A binder for this site on the DnaD domain protein of Eubacteriales has a mixed chemical problem to solve. The surface is built from helices and loops in which nonpolar side chains lie among acidic, basic and hydroxyl groups, and covering any of them means replacing their contacts with water. The binder here is a nanobody (VHH).

Target sequence: MYSKVIEFYLKKINSTASFSEVKLIDSYIDEMEEDLIIEAMNITIKNNKANTRYATRYIKAILDNWLNENITTLKQYRSKGGEQNARDEPTKRSFKKGYGTKI

Starting nanobody sequence: QVQLQESGGGLVQPGGSLRLSCAASGLIINVITMSWYRQAPGKERELVATTFVSDGSTQYADSVKGRFTISRDNAKNTVSLQMNSLKPEDTAVYYCNLWMVLRRAVYQYWGQGTQVTVSS

Structure prediction before any mutation:
Amino acid sequence: MYSKVIEFYLKKINSTASFSEVKLIDSYIDEMEEDLIIEAMNITIKNNKANTRYATRYIKAILDNWLNENITTLKQYRSKGGEQNARDEPTKRSFKKGYGTKI
Amino acid sequence: QVQLQESGGGLVQPGGSLRLSCAASGLIINVITMSWYRQAPGKERELVATTFVSDGSTQYADSVKGRFTISRDNAKNTVSLQMNSLKPEDTAVYYCNLWMVLRRAVYQYWGQGTQVTVSS
Repeated sequence: MYSKVIEFYLKKINSTASFSEVKLIDSYIDEMEEDLIIEAMNITIKNNKANTRYATRYIKAILDNWLNENITTLKQYRSKGGEQNARDEPTKRSFKKGYGTKI
Repeated sequence: QVQLQESGGGLVQPGGSLRLSCAASGLIINVITMSWYRQAPGKERELVATTFVSDGSTQYADSVKGRFTISRDNAKNTVSLQMNSLKPEDTAVYYCNLWMVLRRAVYQYWGQGTQVTVSS
């Protein structure tokens, strides 16, 4: 099955992606709505992380945080304040809480 | 199961042209990208050009923009790289690459490479 997530990732995020990086992104397609995964990629672009060696880890951190909050659709994301929550993603929450994702 | 075979490499003078071709065989479905990479001795492999199957859009490394053109022939499962105004810096082994999706799995395939040498 064709995947708009993998196409967007290769086109906008990581044009030289390794197989393992693509497989990591692909693993989220079974866990959450494709449009929400693309939203994480839009956030990555907005934060100047696209086409850096950290791009995939940055996306992973966003997606894992959303899964932890039971956000799996774009509608759920929008209803919980949307872009504001994503912009605060790793820097503030990781430092303030003892259970935060160690990335 | 998928095989990629490059052709068209060779020796050419600076300023010359070459056209590389990559023929894909086997089970070719749901292709996302077809790309050309290159690797010079002692250097890391770099992306040269990509074409996206869904919309035909293309991307190029800055070092080749305006000189190289990637094109795809759907009927033959073939991607080509027209290389004009060649420079010694373009000397490398050129590899064809393909990403595709089959039954929810992502697959990447590489060709064996074709040598391009730009020298007087």

Numbering is sequential along each chain and follows no antibody scheme. All structures and outcomes are computed, with no binding measured. A script chooses the changes and applies them to the baseline, the best design so far.

In the starting model, binder N30 and I32 of CDR1 meet the target's N-terminal end, while CDR2 faces target Y2, E7, L10 and K11. In CDR3, W99 and V106 together reach target L10, S18, F19, V22 and D26. Framework L47 rests on target S15 and T16.

## Variant 1: positions 55 and 103

With D to L at position 55 and R to V at position 103, the nanobody comes out far behind in the prediction. D55 in CDR2 forms a salt bridge with target K11, though it also lies near the like-charged E7, and R103 in CDR3 only grazes target M1. The variant cannot be placed reliably. Leucine's inability to pair with lysine is a plausible cause, but the two changes are not separated.

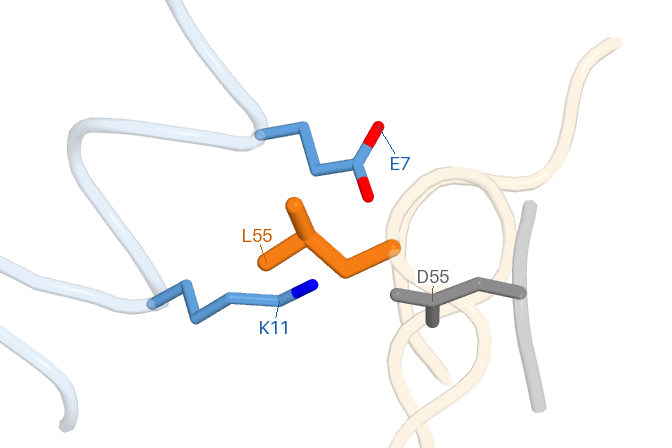
D to L at position 55 is overlaid on the earlier pose, with the old side chain gray, the new one orange, and target E7 and K11 blue. Only one of the repeated predictions is pictured each time, with dashes for its possible hydrogen bonds; the discussion ignores those that don't recur across predictions.

## Variant 2: position 100

Changing M to Q at position 100 is predicted to strengthen binding. Neither side chain holds a lasting contact with the target, so the benefit appears indirect, perhaps through the shape of CDR3. Neighboring V101 now lies against target S3 and I6, and binder N30 gains a hydrogen bond to the backbone of target M1. This variant becomes the baseline.

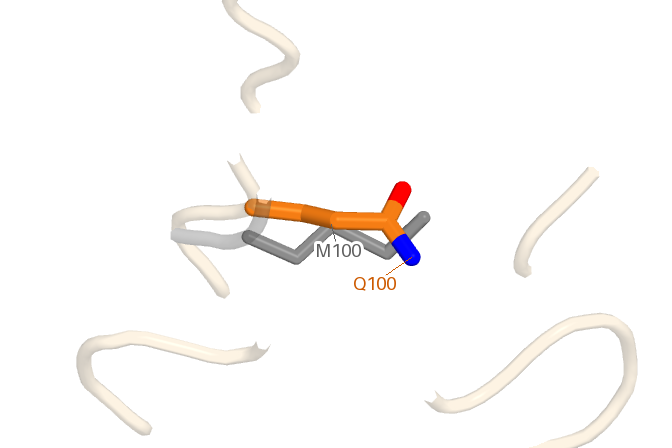
M to Q at position 100 has no target residue near enough to be drawn.

## Variant 3: position 99

For W to G at position 99, the predicted effect is strongly negative. This CDR3 tryptophan spans target L10, S18, F19 and V22, a mostly nonpolar patch well suited to a broad ring. Glycine has no side chain to cover it, which probably explains why no dependable binding arrangement emerges. W99 stays.

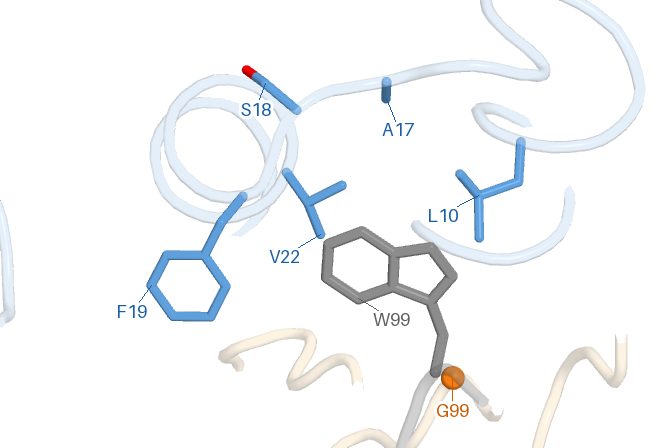
W to G at position 99 is overlaid on the earlier pose, beside target L10, A17, S18, F19 and V22.

## Variant 4: positions 32 and 33

Together, I to V at position 32 and T to W at position 33 are predicted to diminish binding greatly. In the baseline's CDR1, I32 sits against target Y2 and E7, and T33 just reaches target L10. The variant's placement is uncertain. Valine may leave a gap or tryptophan may crowd the interface, and neither change is kept.

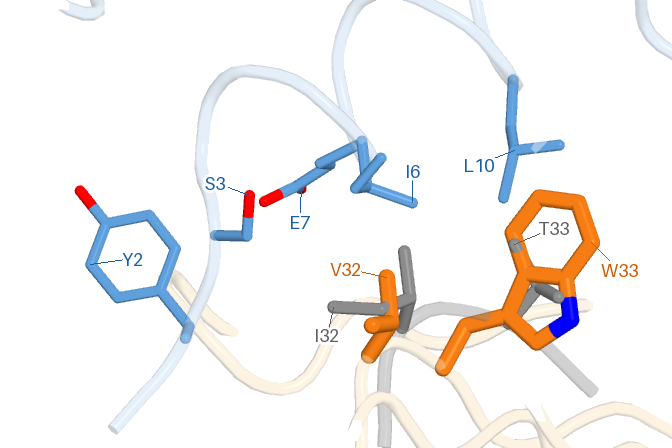
I to V at position 32 and T to W at position 33 appear with target Y2, S3, I6, E7 and L10.

## Variant 5: position 101

A change of V to I at position 101 leaves predicted binding about level. Both CDR3 side chains contact target S3 and I6, so the extra carbon seems tolerated without adding much. A new hydrogen bond from binder S54 to target Y2 brings no clear advantage, and the baseline stands.

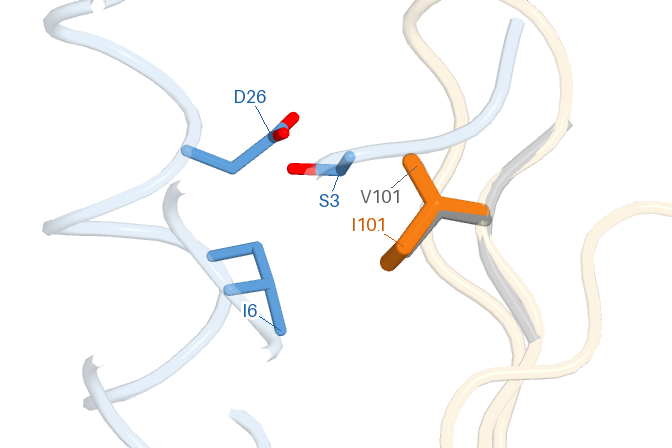
V to I at position 101 is shown with target S3, I6 and D26.

## Variant 6: positions 55 and 104

The variant carrying D to Y at position 55 and R to D at position 104 is predicted to bind far more weakly. In the baseline, binder D55 pairs with target K11, while R104 in CDR3 leans on target I29 and forms a salt bridge with D30. No trustworthy complex results, plausibly because both charge pairs are removed and an acid would face D30. Either change could dominate, and both are discarded.

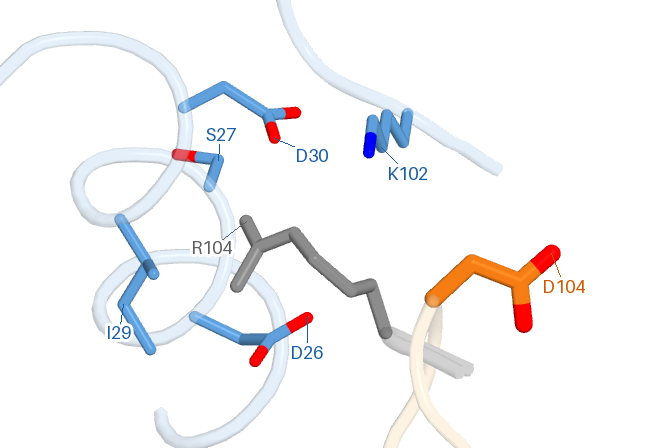
R to D at position 104 is overlaid on the earlier pose, near target D26, S27, I29, D30 and K102.

## Variant 7: position 52

Going from F to W at position 52 is predicted to weaken binding sharply. The CDR2 phenylalanine contacts target L10 and K11, whereas tryptophan keeps only K11. Binder Q59 also loses its hydrogen bond to the K11 backbone, and binder V106 leaves target F19. The larger ring seems to disturb the surrounding fit, so F52 remains.

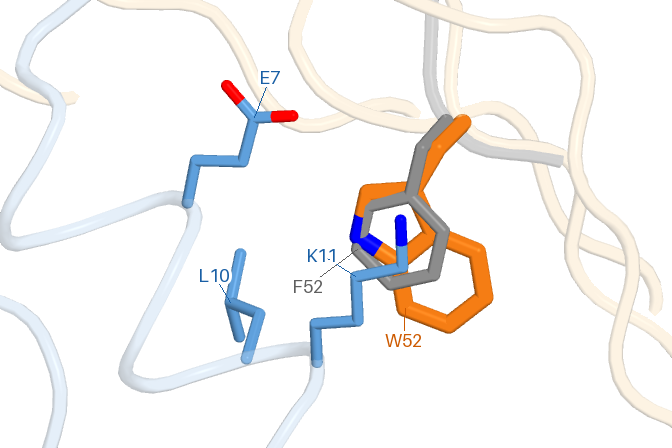
F to W at position 52 is shown with target E7, L10 and K11.

## Variant 8: positions 105 and 107

Combining A to E at position 105 with Y to R at position 107 has an essentially neutral predicted effect. Position 105 makes no persistent target contact in either form, and both residues at 107 merely brush target F19. These CDR3 positions are probably exposed enough to accept charge. The baseline is unchanged.

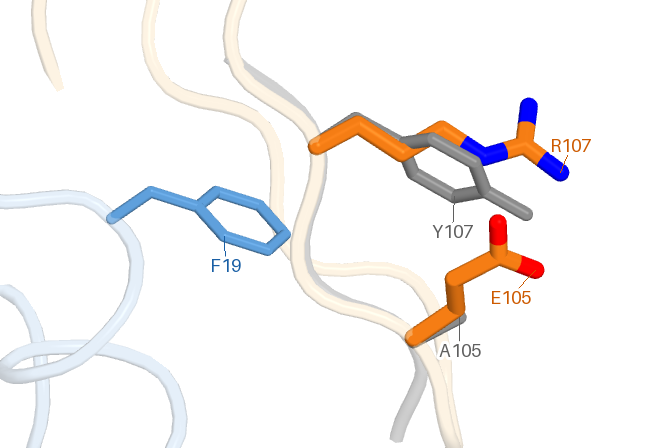
A to E at position 105 and Y to R at position 107 appear with target F19.

## Variant 9: position 55

On its own, D to T at position 55 has a large negative predicted effect. Threonine scarcely reaches target E7 or K11, and the salt bridge is gone. Binder N30 loses its hydrogen bond to target M1, while binder S54 gains one to target Y2. Pairing with K11 apparently outweighs any repulsion from E7, a reading that also fits variants 1 and 6. D55 is retained.

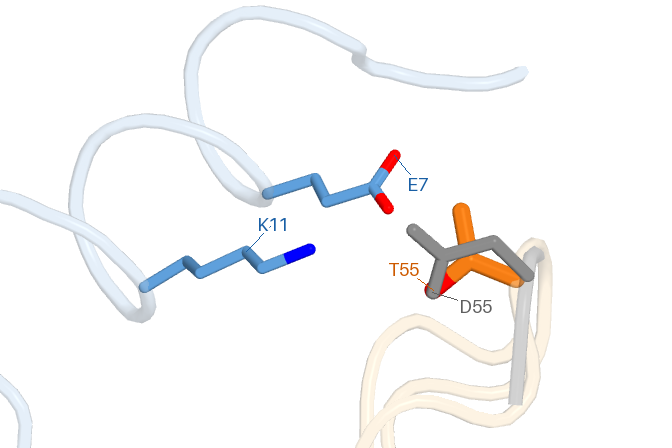
D to T at position 55 is shown with target E7 and K11.

## Variant 10: position 107

Taken alone, Y to R at position 107 comes out about even with the baseline in the prediction. Arginine, like tyrosine, makes only glancing contact with target F19, which suggests that the aromatic ring at 107 contributes little. The change is not carried forward.

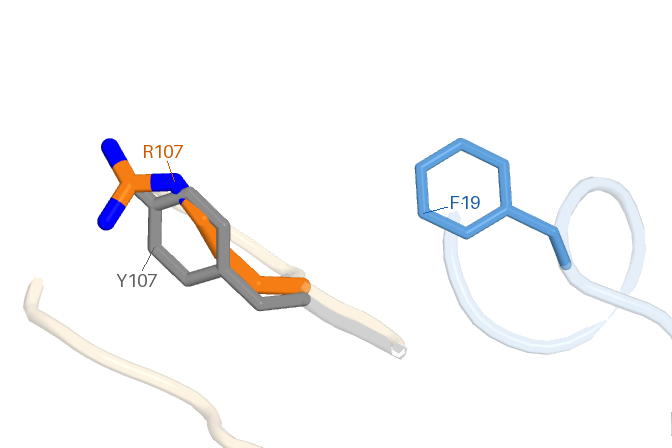
Y to R at position 107 is shown with target F19.

## Variant 11: position 52

With F to I at position 52, the design comes out behind in the prediction. Isoleucine contacts target E7 and K11 but gives up L10. Binder Q59 and Q108 pick up target S15 and F19, respectively, while CDR1 loses contacts with target M1 and Y2. Both replacements at 52 lose L10, suggesting that shape matters beyond nonpolar character. The baseline keeps phenylalanine.

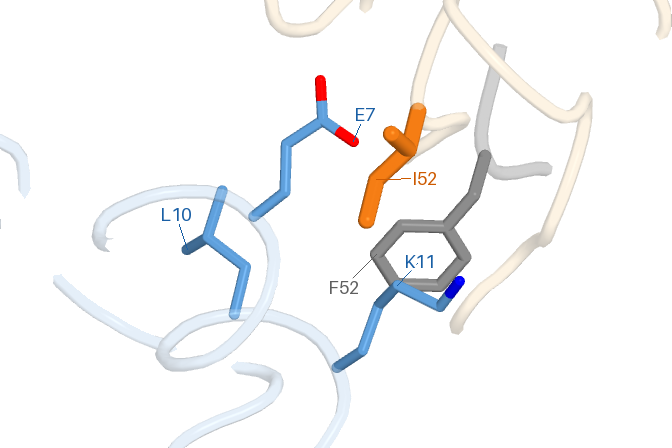
F to I at position 52 appears beside target E7, L10 and K11.

## Variant 12: positions 99 and 101

Pairing W to Y at position 99 with V to I at position 101 is predicted to weaken binding substantially. Tyrosine keeps target L10, F19 and V22 but loses S18, and isoleucine keeps target S3 but loses I6. Binder N30 also parts from target M1. Since I101 alone is neutral, the smaller ring is the likelier cause, although the changes may interact. Neither is adopted.

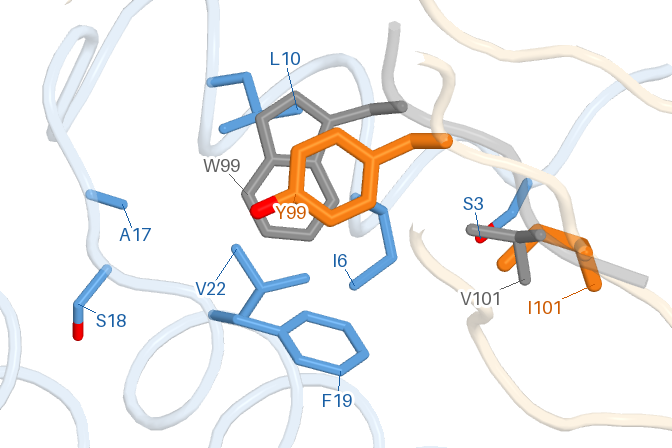
W to Y at position 99 and V to I at position 101 appear with target S3, I6, L10, A17, S18, F19 and V22.

## Variant 13: positions 101 and 103

Jointly, V to T at position 101 and R to G at position 103 are predicted to boost binding. Threonine resembles valine in shape but carries a hydroxyl, and it trades packing against target S3 and I6 for a hydrogen bond to the M1 backbone. G103 grazes target M1, where arginine has no lasting contact in the baseline.

Binder N30 and S57 lose hydrogen bonds to target M1 and K11, respectively, and binder R104 leaves target I29. The new bond or a more pliable loop may compensate, but neither change can be credited alone. Both enter the baseline.

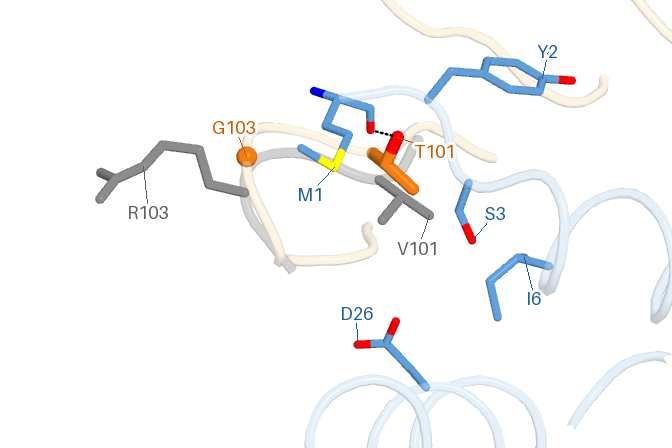
V to T at position 101 and R to G at position 103 appear with target M1, Y2, S3, I6 and D26.

## Variant 14: position 32

The predicted effect of I to M at position 32 is strongly negative. In the current baseline, this CDR1 isoleucine fits against target Y2, I6 and E7. With methionine, the nanobody has no well-defined position, perhaps because a long, flexible chain substitutes poorly for a compact, branched one. I32 stays.

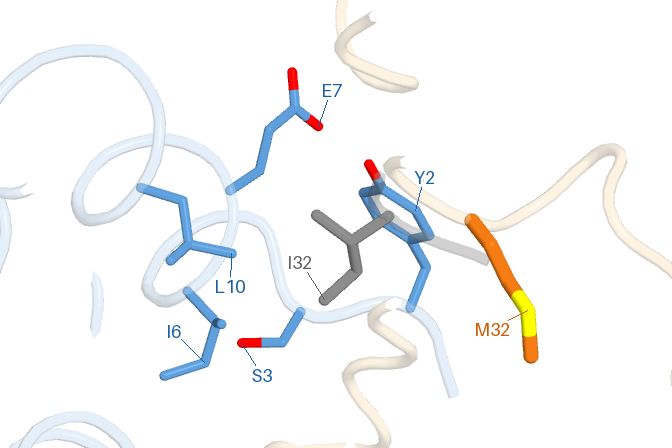
I to M at position 32 is overlaid on the earlier pose, among target Y2, S3, I6, E7 and L10.

## Variant 15: position 30

After a change of N to G at position 30, the nanobody is predicted to bind more tightly. The CDR1 asparagine rests on target M1 and Y2, which glycine hardly touches. Binder T101 shifts its hydrogen bond from the backbone of target M1 to that of S3 and settles against S3 and I6. Binder D55 is no longer close to target E7, though binder V106 loses target V22. Removing the side chain may let the loops seat better. G30 joins the baseline.

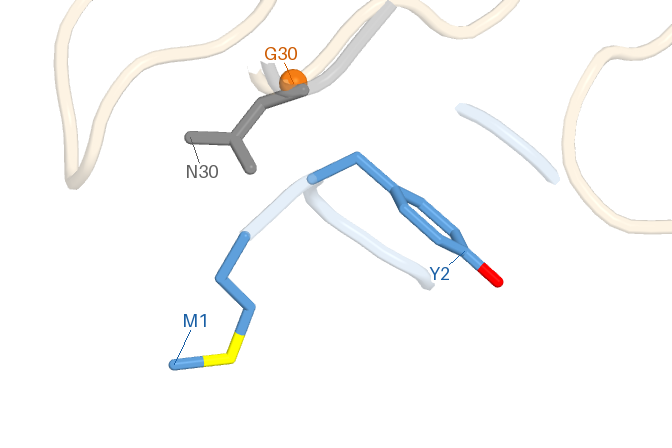
N to G at position 30 is shown with target M1 and Y2.

## Variant 16: position 105

Introducing A to E at position 105 by itself makes little difference to predicted binding. As in variant 8, neither residue steadily engages the target. Binder S57 gains a hydrogen bond to target K11 and binder V106 meets target K23, while binder T101 loses target I6. These shifts may offset one another, and the baseline keeps alanine.

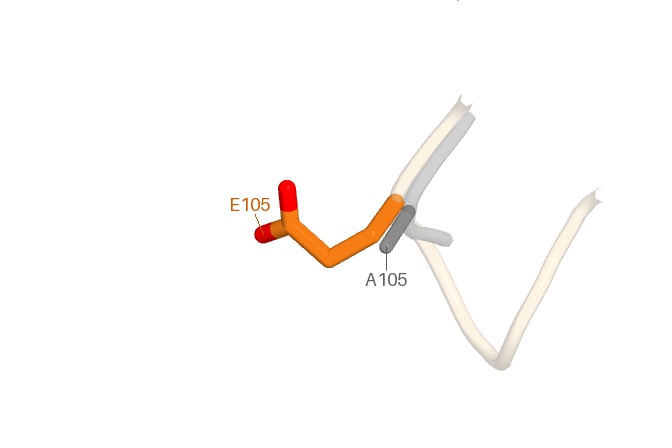
A to E at position 105 is shown with no target residue close enough to draw.

## Variant 17: position 101

Changing T to F at position 101 puts the design far behind in the prediction. Phenylalanine reaches target I6 and V22 but forfeits both the packing and the backbone hydrogen bond at S3. Binder V106 gains target K23, and binder D55 again nears the like-charged target E7. Because valine and isoleucine are accommodated earlier without a hydroxyl, excess bulk probably contributes. T101 is retained.

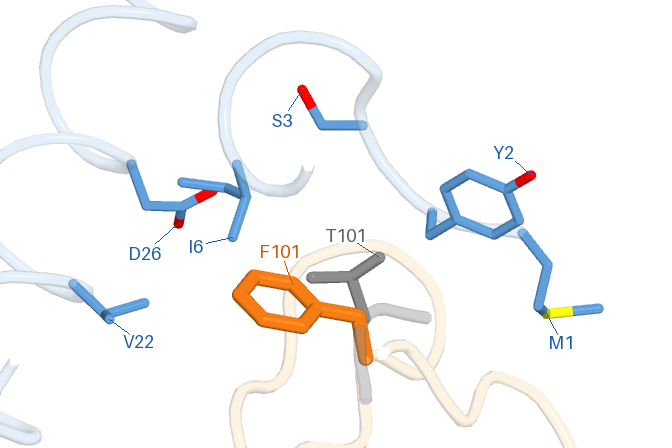
T to F at position 101 appears with target M1, Y2, S3, I6, V22 and D26.

## Variant 18: position 54

A change of S to Y at position 54 is predicted to diminish binding. Both CDR2 residues contact target Y2, but only serine hydrogen-bonds to target E7, presumably because its short side chain puts the hydroxyl at a suitable distance. New hydrogen bonds from binder S57 to target K11 and from binder T101 to the target M1 backbone do not make up the difference. S54 remains.

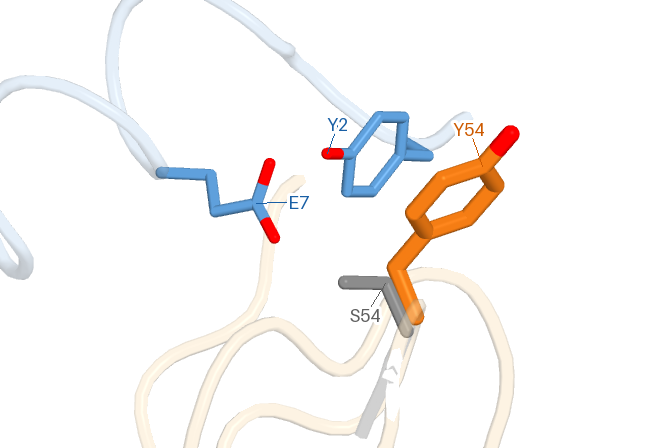
S to Y at position 54 is shown with target Y2 and E7.

## The resulting design

The best design overall is variant 15, which comes out far ahead of the start in the prediction and has a confidently modelled interface. It carries N to G at position 30, M to Q at position 100, V to T at position 101 and R to G at position 103.

Final nanobody sequence: QVQLQESGGGLVQPGGSLRLSCAASGLIIGVITMSWYRQAPGKERELVATTFVSDGSTQYADSVKGRFTISRDNAKNTVSLQMNSLKPEDTAVYYCNLWQTLGRAVYQYWGQGTQVTVSS

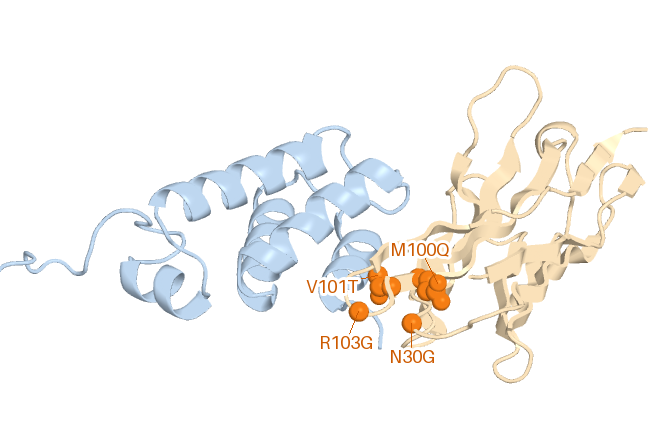
The whole final complex is shown with the target pale blue, the binder pale orange and the side chains that differ from the start as orange spheres.

## What the predictions favor

The predictions favor closely fitted nonpolar side chains at three binder positions: tryptophan at 99 over target L10, S18, F19 and V22, phenylalanine at 52 against L10 and K11, and isoleucine at 32 against Y2, I6 and E7. Around them, they favor an acid at 55 for target K11, a short hydroxyl side chain at 54 for E7, and a compact residue such as threonine at 101 beside S3 and I6. Binder R104 pairs with target D30, although its contribution is never isolated. Binder L47, Q59 and V106 add contacts whose importance is untested.

The predicted gains arise outside that nonpolar core, with glycine at 30, glutamine at 100, and threonine at 101 together with glycine at 103, while positions 105 and 107 tolerate the charges tried. The changes to avoid, by these predictions, are those that resize the rings at 52 and 99, reshape the side chain at 32, remove the charge at 55, or place a bulky aromatic at 54 or 101.